Researcher: The target is Escherichia coli 4-hydroxythreonine-4-phosphate dehydrogenase, possibly just one domain: MERKPVLGIFLGEAAGIGPELVAKVVADGTVYKYCRPVLIGDARVLALGQKIAGVHFQWNVISDPTEADWTTGNVPLLDLKAKF

The starting binder is an antibody Fv: VH: QVQLQQSDAELVKPGASVKISCKASGYTSTDYFMHWVKQKPEQGLEWIGYIFLDDGETKYNEKFKGKATLTADKSSSTAYMQLNSLTSEDSAVYFCKMLPLDYWGQGTTLTVSS VL: DIVMTQSQKFMSTSLGNRVSVTCKASQNINDNVAWFQQKPGQSPKTLIYSTSSRFSGVPDRFTGSGSGTDFTLTINNVQSEDLAEYFCQQNSRGRWTFGGGTKLEIK

The two are predicted to dock like this:
């Protein structure tokens, strides 16, 4: 996937529809057809999106966009580190 | 429900090649990664590489370059792994694993007779 | 390569007990650790990903913890169906690497 553009994808608000929509497009693999995605947001928000969407996939937490590695097959998540 | 069905166990002679298949059913997209993993009891689990089914892009563990070749037929949603120049060290159970949805095939046992 | 080490190859316990399976990474992996359960003759099954996130359908008695290089899978209230081999896996940098496994049995 080295030739496809890198695209940052914001999860949006925990209460919004963004997390569910992002989880669906990652789970069906469509996003990888067009880009090398980096999800941006809170890991707990992504987990909620997965629960709502009824899908299951792993992600890799990164702290810097340069750490992204799509060769693992797990979507990179740039965790904004919302403290809870 | 998504299922990954692997081809049957193989018994082969040293020096031969084998091609193991992994067919995905219950999933209508070809936009997924198929990973391959080797398992030997004493050496545990080793990652071989992946193929993205839609465009055929591959990545290999350096240890398996030249040993393994990953291909796919997206019209049948089937991934293949060919293993070349077989030796007793290639005797193992080989699993396919889909991502981003986390499903495993049932495993294919390869026995290379000495 | 990042080496994942499970120092205990075998562990014995009794039903209802608490056990902990440990895994050490040779370098920092940003907490990108998964844990798998494998019963004899079966394929691996994902239990935990991202250090502490339970996969769907995994009982609450399975918990993951740790950070940096030291990670733990804890099984509370061990049940008979928990008798299996447990593997850790890192998926943070480069290729996947797996721990050597820990076999859990009941005395």
């Amino acid at each position: 996937m080295e030739r496809k553009p890198v695209l940052g994808i914001f999860l949006g608000e925990a209460a919004g529809i963004g997390p569910e929509l992002v989880a669906k497009v990652v789970a069906d693999g469509t996003v990888y057809k067009y880009c090398r995605p980096v999800l941006i947001g809170d890991a707990r928000v992504l987990a909620l999106g997965q629960k709502i969407a009824g899908v299951h996939f792993q992600w890799n937490v990164i702290s810097d966009p340069t750490e992204a590695d799509w060769t693992t097959g797990n979507v990179p998540l740039l965790d904004l580190k919302a403290k809870f | 429900q998504v299922q990954l069905q692997q081809s049957d166990a193989e018994l082969v002679k040293p020096g031969a090649s084998v091609k193991i298949s992994c067919k995905a059913s219950g999933y209508t997209s070809t936009d997924y990664f198929m990973h391959w993993v080797k398992q030997k009891p004493e050496q545990g689990l080793e990652w071989i590489g992946y193929i993205f089914l839609d465009d055929g892009e591959t990545k290999y563990n350096e240890k398996f370059k030249g040993k393994a070749t990953l291909t796919a037929d997206k019209s049948s949603s089937t991934a293949y792994m060919q293993l070349n120049s077989l030796t007793s060290e290639d005797s193992a159970v080989y699993f396919c694993k889909m991502l981003p949805l986390d499903y495993w095939g049932q495993g294919t046992t390869l026995t290379v007779s000495s | 390569d990042i080496v994942m080490t499970q120092s205990q190859k075998f562990m014995s316990t009794s039903l209802g007990n608490r056990v902990s399976v440990t895994c050490k990474a040779s370098q920092n992996i940003n907490d990108n650790v998964a844990w798998f359960q494998q019963k004899p003759g079966q394929s691996p099954k994902t239990l935990i990903y991202s250090t502490s996130s339970r996969f769907s359908g995994v009982p609450d008695r399975f918990t993951g913890s740790g950070s940096g290089t030291d990670f733990t899978l804890t099984i509370n209230n061990v049940q008979s169906e928990d008798l299996a081999e447990y593997f850790c896996q890192q998926n943070s940098r480069g290729r996947w690497t797996f721990g050597g496994g820990t076999k859990l049995e009941i005395k």

Where do they meet?

Modeller: VH faces the target's N-terminus and the helical region from V26 to K33. VL lies along the target's loop and strand from H56 to V61, and both reach its D69 to G73 loop. Numbering is sequential along each chain. All structures and changes in binding here are computed, not measured. Each step is compared with the current lead, initially the starting Fv.

Researcher: VL Y49, in the framework, hydrogen-bonds to target Q50 and rests against Q58 and W59. Would Y49->F strengthen the grip?

Modeller: Yes, predicted binding strengthens, and this becomes the current lead. The Q50 bond goes, but the ring keeps its packing, and VL F55 gains contact with target F57 and Q58. Removing the hydroxyl may let this patch settle closer.

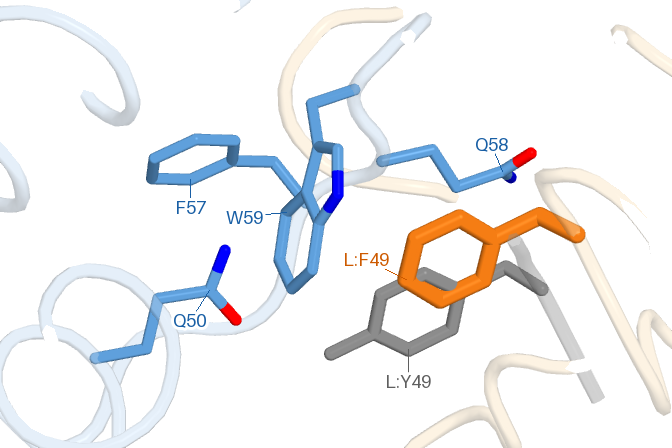
VL Y49->F beside target Q50, F57, Q58 and W59, with the old side chain gray, the new one orange and target residues blue. These views use one predicted model apiece and draw its polar contacts as dashes; a bond that most other predictions lack is treated as absent in the text.

Researcher: VL S50, in CDR-L2, hydrogen-bonds to the backbone of target W59. If we make S50->M, do we lose affinity?

Modeller: Yes, predicted affinity falls sharply. The variant has no reliable docked arrangement, so I can only infer that methionine is too long to fit against the strand.

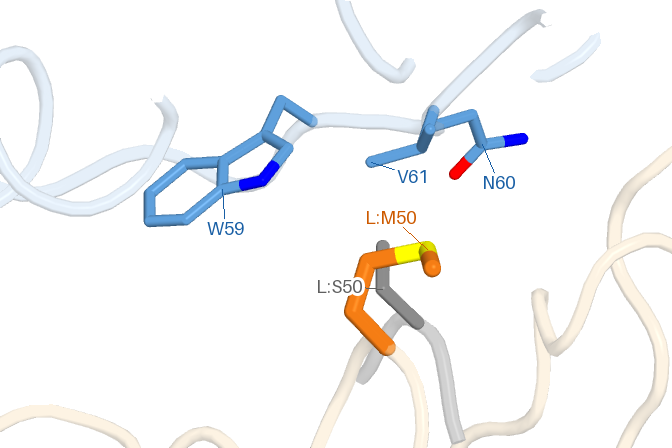
VL S50->M with target W59, N60 and V61.

Researcher: VH D55, in CDR-H2, forms a salt bridge with target K4. Tell me plainly whether D55->N helps or harms binding.

Modeller: It harms predicted binding. Asparagine finds no lasting contact, and VH F33 and F52 leave target Y32. Since the shape is similar, the lost charge is the likely cause.

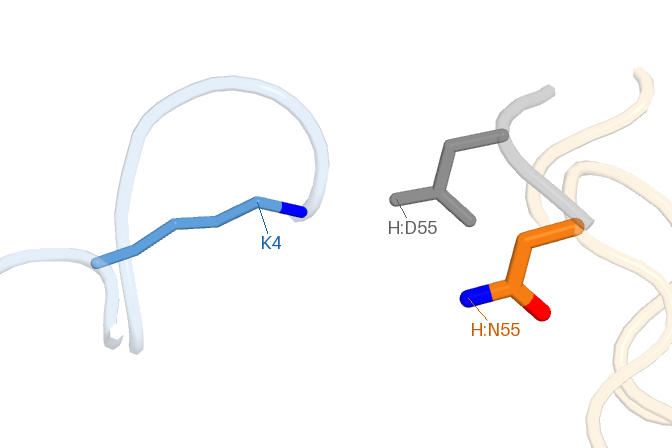
VH D55->N with target K4.

Researcher: VH H35, in CDR-H1, grazes target T71, T72 and G73. Does the H35->D variant weaken or strengthen the association?

Modeller: It weakens it greatly in the prediction, and no trustworthy pose emerges. A carboxylate may be costly to bury against this uncharged stretch.

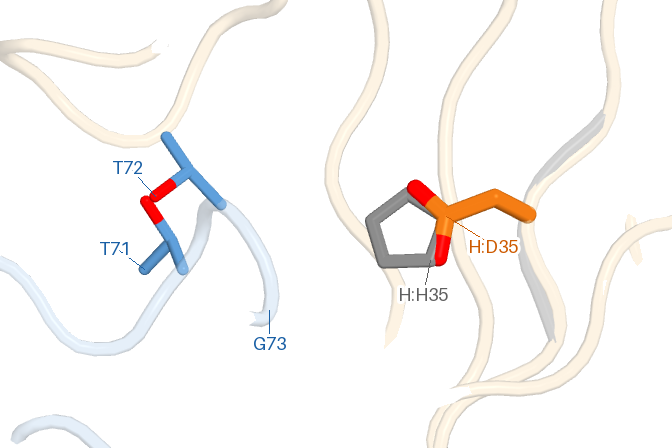
VH H35->D, overlaid on the current lead's pose, with target T71, T72 and G73.

Researcher: VH D102, in CDR-H3, hydrogen-bonds to target Q58. Does D102->G strengthen the binder's hold?

Modeller: No, modelled binding gets much weaker. Glycine hardly reaches Q58, and the distant contacts with target Y32 and K4 disappear. Aspartate probably both anchors Q58 and steadies the loop.

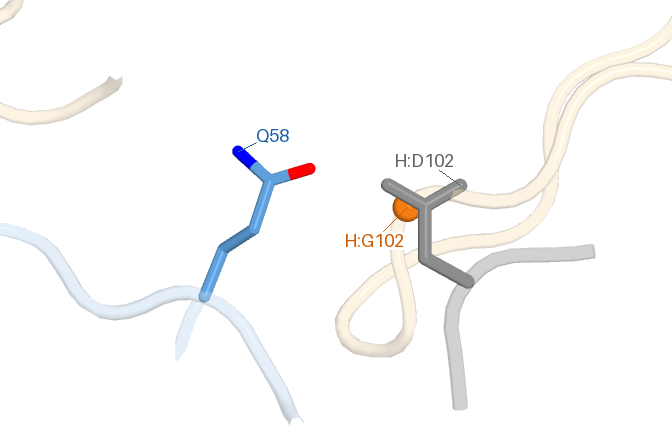
VH D102->G with target Q58.

Researcher: VL S92, in CDR-L3, brushes target D69 and T72. Would S92->D tighten the grip?

Modeller: No, the predicted grip weakens. Aspartate remains at the fringe, and VL N91 loses its backbone bond to target T72. Repulsion from D69 is plausible.

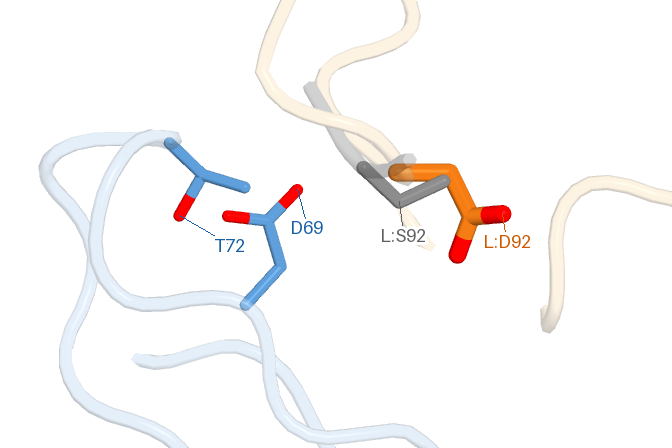
VL S92->D with target D69 and T72.

Researcher: VH D31, in CDR-H1, sits against target G29 and K33. Do we lose affinity with D31->A?

Modeller: No, we are predicted to gain it, and the substitution is carried forward. Alanine touches the same residues, so contacts don't explain the gain. Shedding a charge near target D28 might help.

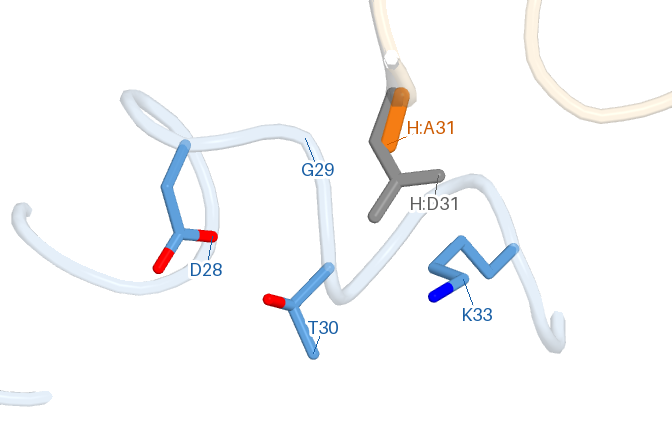
VH D31->A with target D28, G29, T30 and K33.

Researcher: VH F52, in CDR-H2, lies against target M1 and Y32, while the backbone of VL G94, in CDR-L3, bonds to D69 and T71. Do F52->L and G94->D together help or harm?

Modeller: They harm predicted binding badly. Leucine makes no persistent contact. Aspartate keeps the backbone bond to D69 but brings like charges together. Either substitution could be responsible.

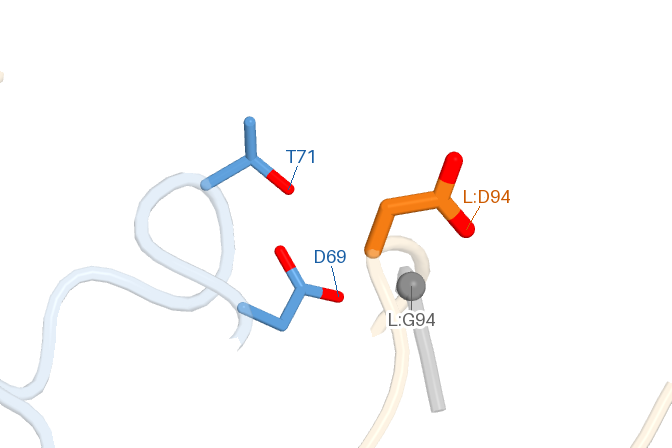
VL G94->D with target D69 and T71.

Researcher: VH S29, in CDR-H1, hydrogen-bonds to the backbone of target D28. Does S29->P weaken or strengthen the association?

Modeller: It strengthens the computed association and joins the current lead. Proline nestles against D28, and VH Y27 and T30 form new hydrogen bonds to that residue, though some contacts with target A27 and V61 go. Proline probably stiffens the loop in a suitable shape.

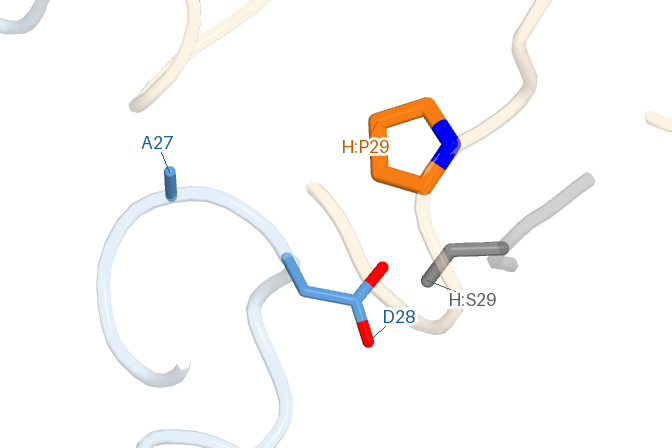
VH S29->P with target A27 and D28.

Researcher: VL N30, in CDR-L1, lightly touches target V61 and E67. Does N30->K improve the hold?

Modeller: No, predicted binding stays roughly where it is, so the current lead stands. Lysine adds a hydrogen bond to target S63 and a salt bridge with E67, but water may compete for these. VL F55 also loses contact with target Q58.

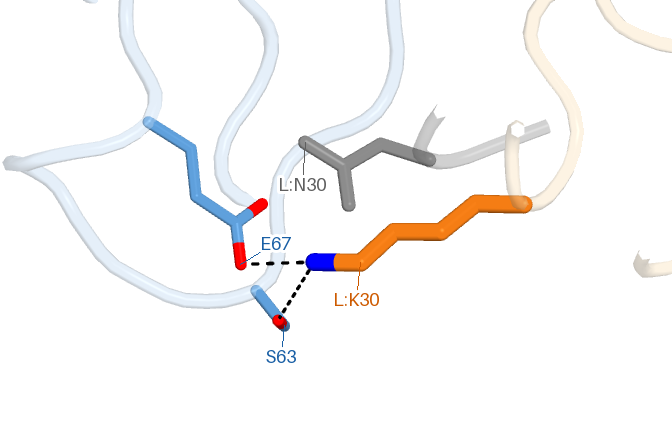
VL N30->K with target S63 and E67.

Researcher: In the current lead, VL S50 only skims target W59 and V61. Would S50->N strengthen the grip?

Modeller: No, modelled binding is about the same, and serine stays. Asparagine leans on V61 and seems compact enough to fit.

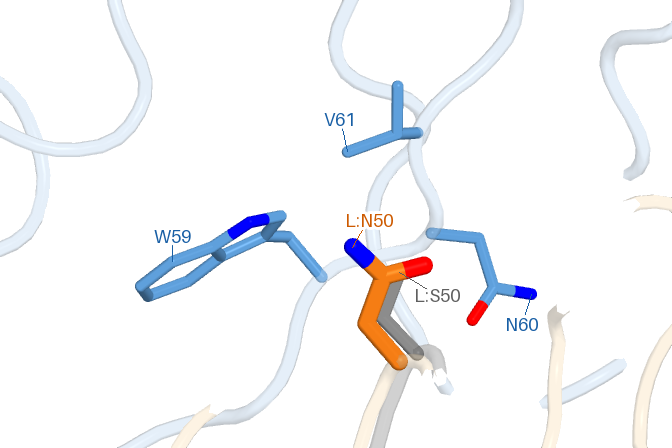
VL S50->N with target W59, N60 and V61.

Researcher: VL S92 still brushes target D69 and T72. If we make S92->R, do we lose affinity?

Modeller: No, predicted affinity is kept, but the current lead is unchanged. Arginine only grazes target E67, D69 and T72, and VL R93 loses its backbone bond to D69. This acidic edge seems to tolerate positive charge without rewarding it.

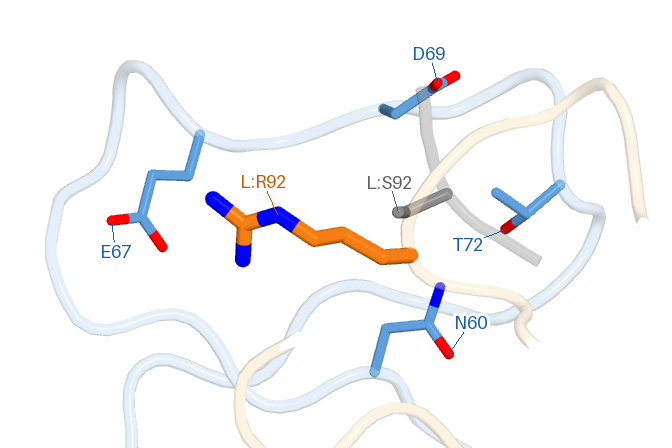
VL S92->R with target N60, E67, D69 and T72.

Researcher: Back at VL S50, with its faint contact with target W59 and V61, does S50->T help or harm?

Modeller: Neither, really, in the prediction, so serine remains. Threonine bonds to the W59 backbone and touches V61. Like asparagine, it suggests that short polar side chains are interchangeable here.

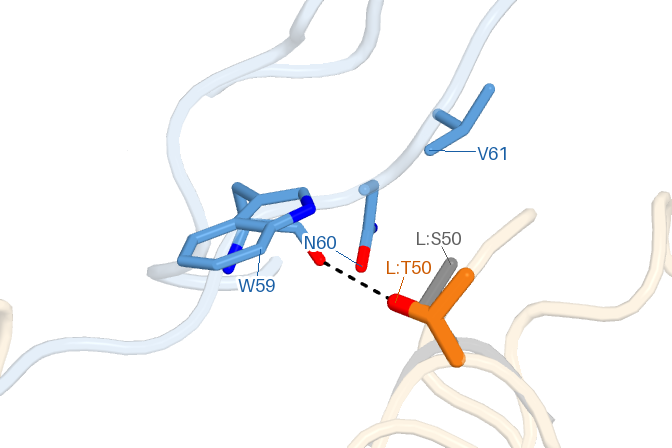
VL S50->T with target W59, N60 and V61.

Researcher: VH L99, in CDR-H3, rests on target G73, and the VL G94 backbone bonds to D69. Does combining L99->P with G94->Y weaken or strengthen the association?

Modeller: It is predicted to weaken it greatly. Both contacts survive and tyrosine reaches target T71, but VH Y27, P29 and T30 lose contacts with target D28. Either substitution might reshape its loop and tilt the Fv.

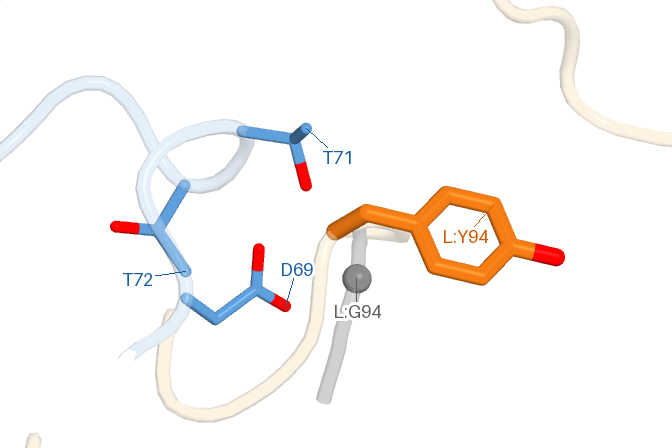
VL G94->Y with target D69, T71 and T72.

Researcher: VL F55, in CDR-L2, covers target H56, F57 and Q58, and the backbone of VL R93, in CDR-L3, bonds to D69. Do F55->H and R93->Y together strengthen the hold?

Modeller: Yes, predicted binding strengthens, and both enter the current lead. Histidine hydrogen-bonds to Q58, while tyrosine scarcely meets D69. VH F33, H35 and W47 gain contacts with target T71 or T72, as VH K59 and L99 lose theirs. That loop may be better seated, but neither substitution can be credited alone.

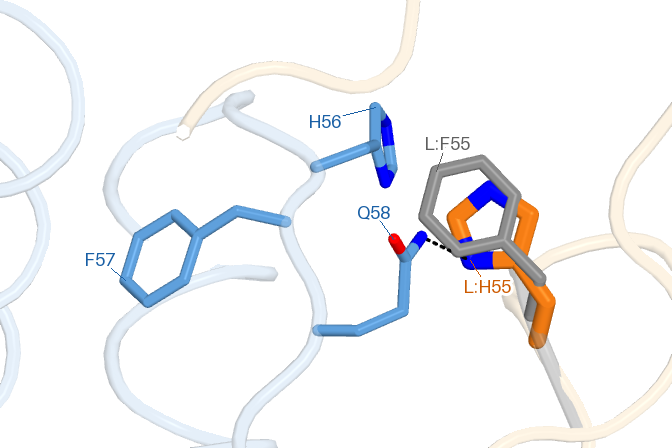
VL F55->H with target H56, F57 and Q58.

Researcher: VL F49 lies against target Q58 and W59. Would the reversal, F49->Y, strengthen the grip now?

Modeller: No, the predicted grip is far weaker. Tyrosine regains the bond to target Q50 and touches F57, but VH H35 and W47 lose their hold on target T71 and T72, and VH D102 loses a backbone bond to target H56. Accommodating the hydroxyl seems to shift the whole interface.

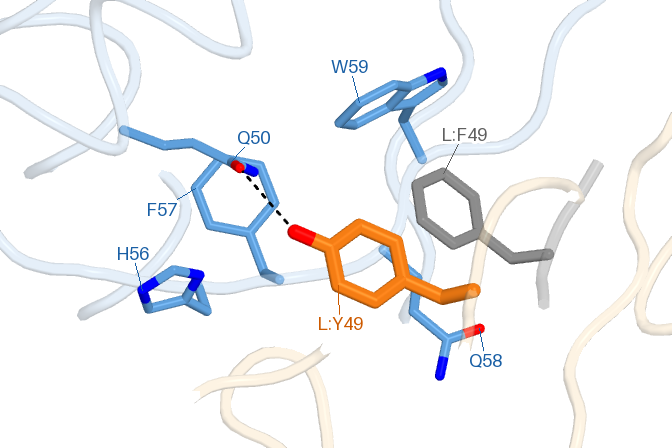
VL F49->Y with target Q50, H56, F57, Q58 and W59.

Researcher: VH Y50, in CDR-H2, presses against target T71. Do we lose affinity with Y50->K?

Modeller: Yes, predicted affinity falls. Lysine still reaches T71, but the same VH H35, W47 and D102 contacts disappear. A flexible, charged side chain probably supports this loop less well than a ring.

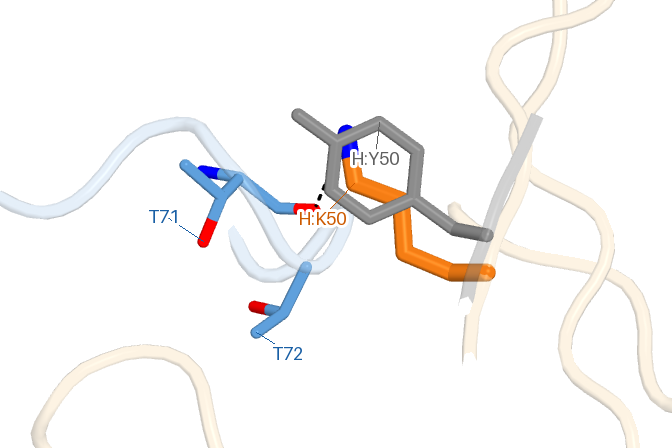
VH Y50->K with target T71 and T72.

Researcher: Which design is best overall?

Modeller: The one with VH S29->P and D31->A plus VL Y49->F, F55->H and R93->Y. Its interface is modelled with confidence, and it is predicted to bind far better than the start: VH: QVQLQQSDAELVKPGASVKISCKASGYTPTAYFMHWVKQKPEQGLEWIGYIFLDDGETKYNEKFKGKATLTADKSSSTAYMQLNSLTSEDSAVYFCKMLPLDYWGQGTTLTVSS VL: DIVMTQSQKFMSTSLGNRVSVTCKASQNINDNVAWFQQKPGQSPKTLIFSTSSRHSGVPDRFTGSGSGTDFTLTINNVQSEDLAEYFCQQNSYGRWTFGGGTKLEIK

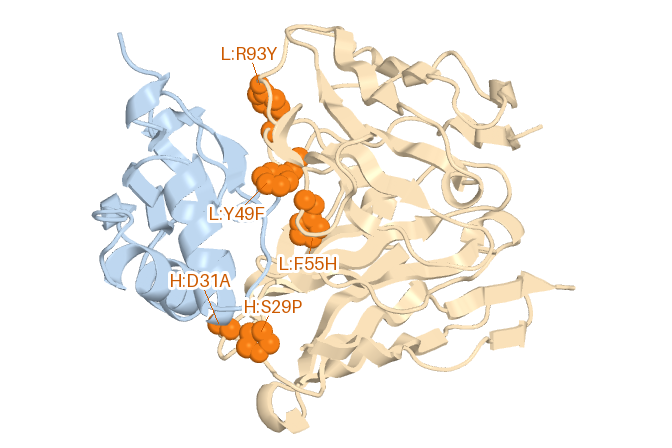
The final complex, with the target pale blue, the binder pale orange and side chains that differ from the start as orange spheres.

Researcher: What does this target want from a binder?

Modeller: Along target Q58 to V61, the predictions favor a ring without a hydroxyl at VL 49, a short polar residue at VL 50, and aspartate at VH 102 to bond with Q58. VL H55 also bonds there, though it is supported only together with VL Y93. Around target D28 and K33, they favor proline at VH 29 and small, neutral alanine at VH 31. Against target T71 and T72, they favor keeping the rings of VH H35 and Y50. VH D55 is preferred to asparagine, although its bridge to target K4 is absent from the final model.

They disfavor methionine at VL 50, aspartate at VH 35 or VL 92, and lysine at VH 50. Keeping VH F52, VH L99 and VL G94 is prudent, though the evidence comes only from paired substitutions. Extra positive charge near target E67 and D69 brings no predicted gain.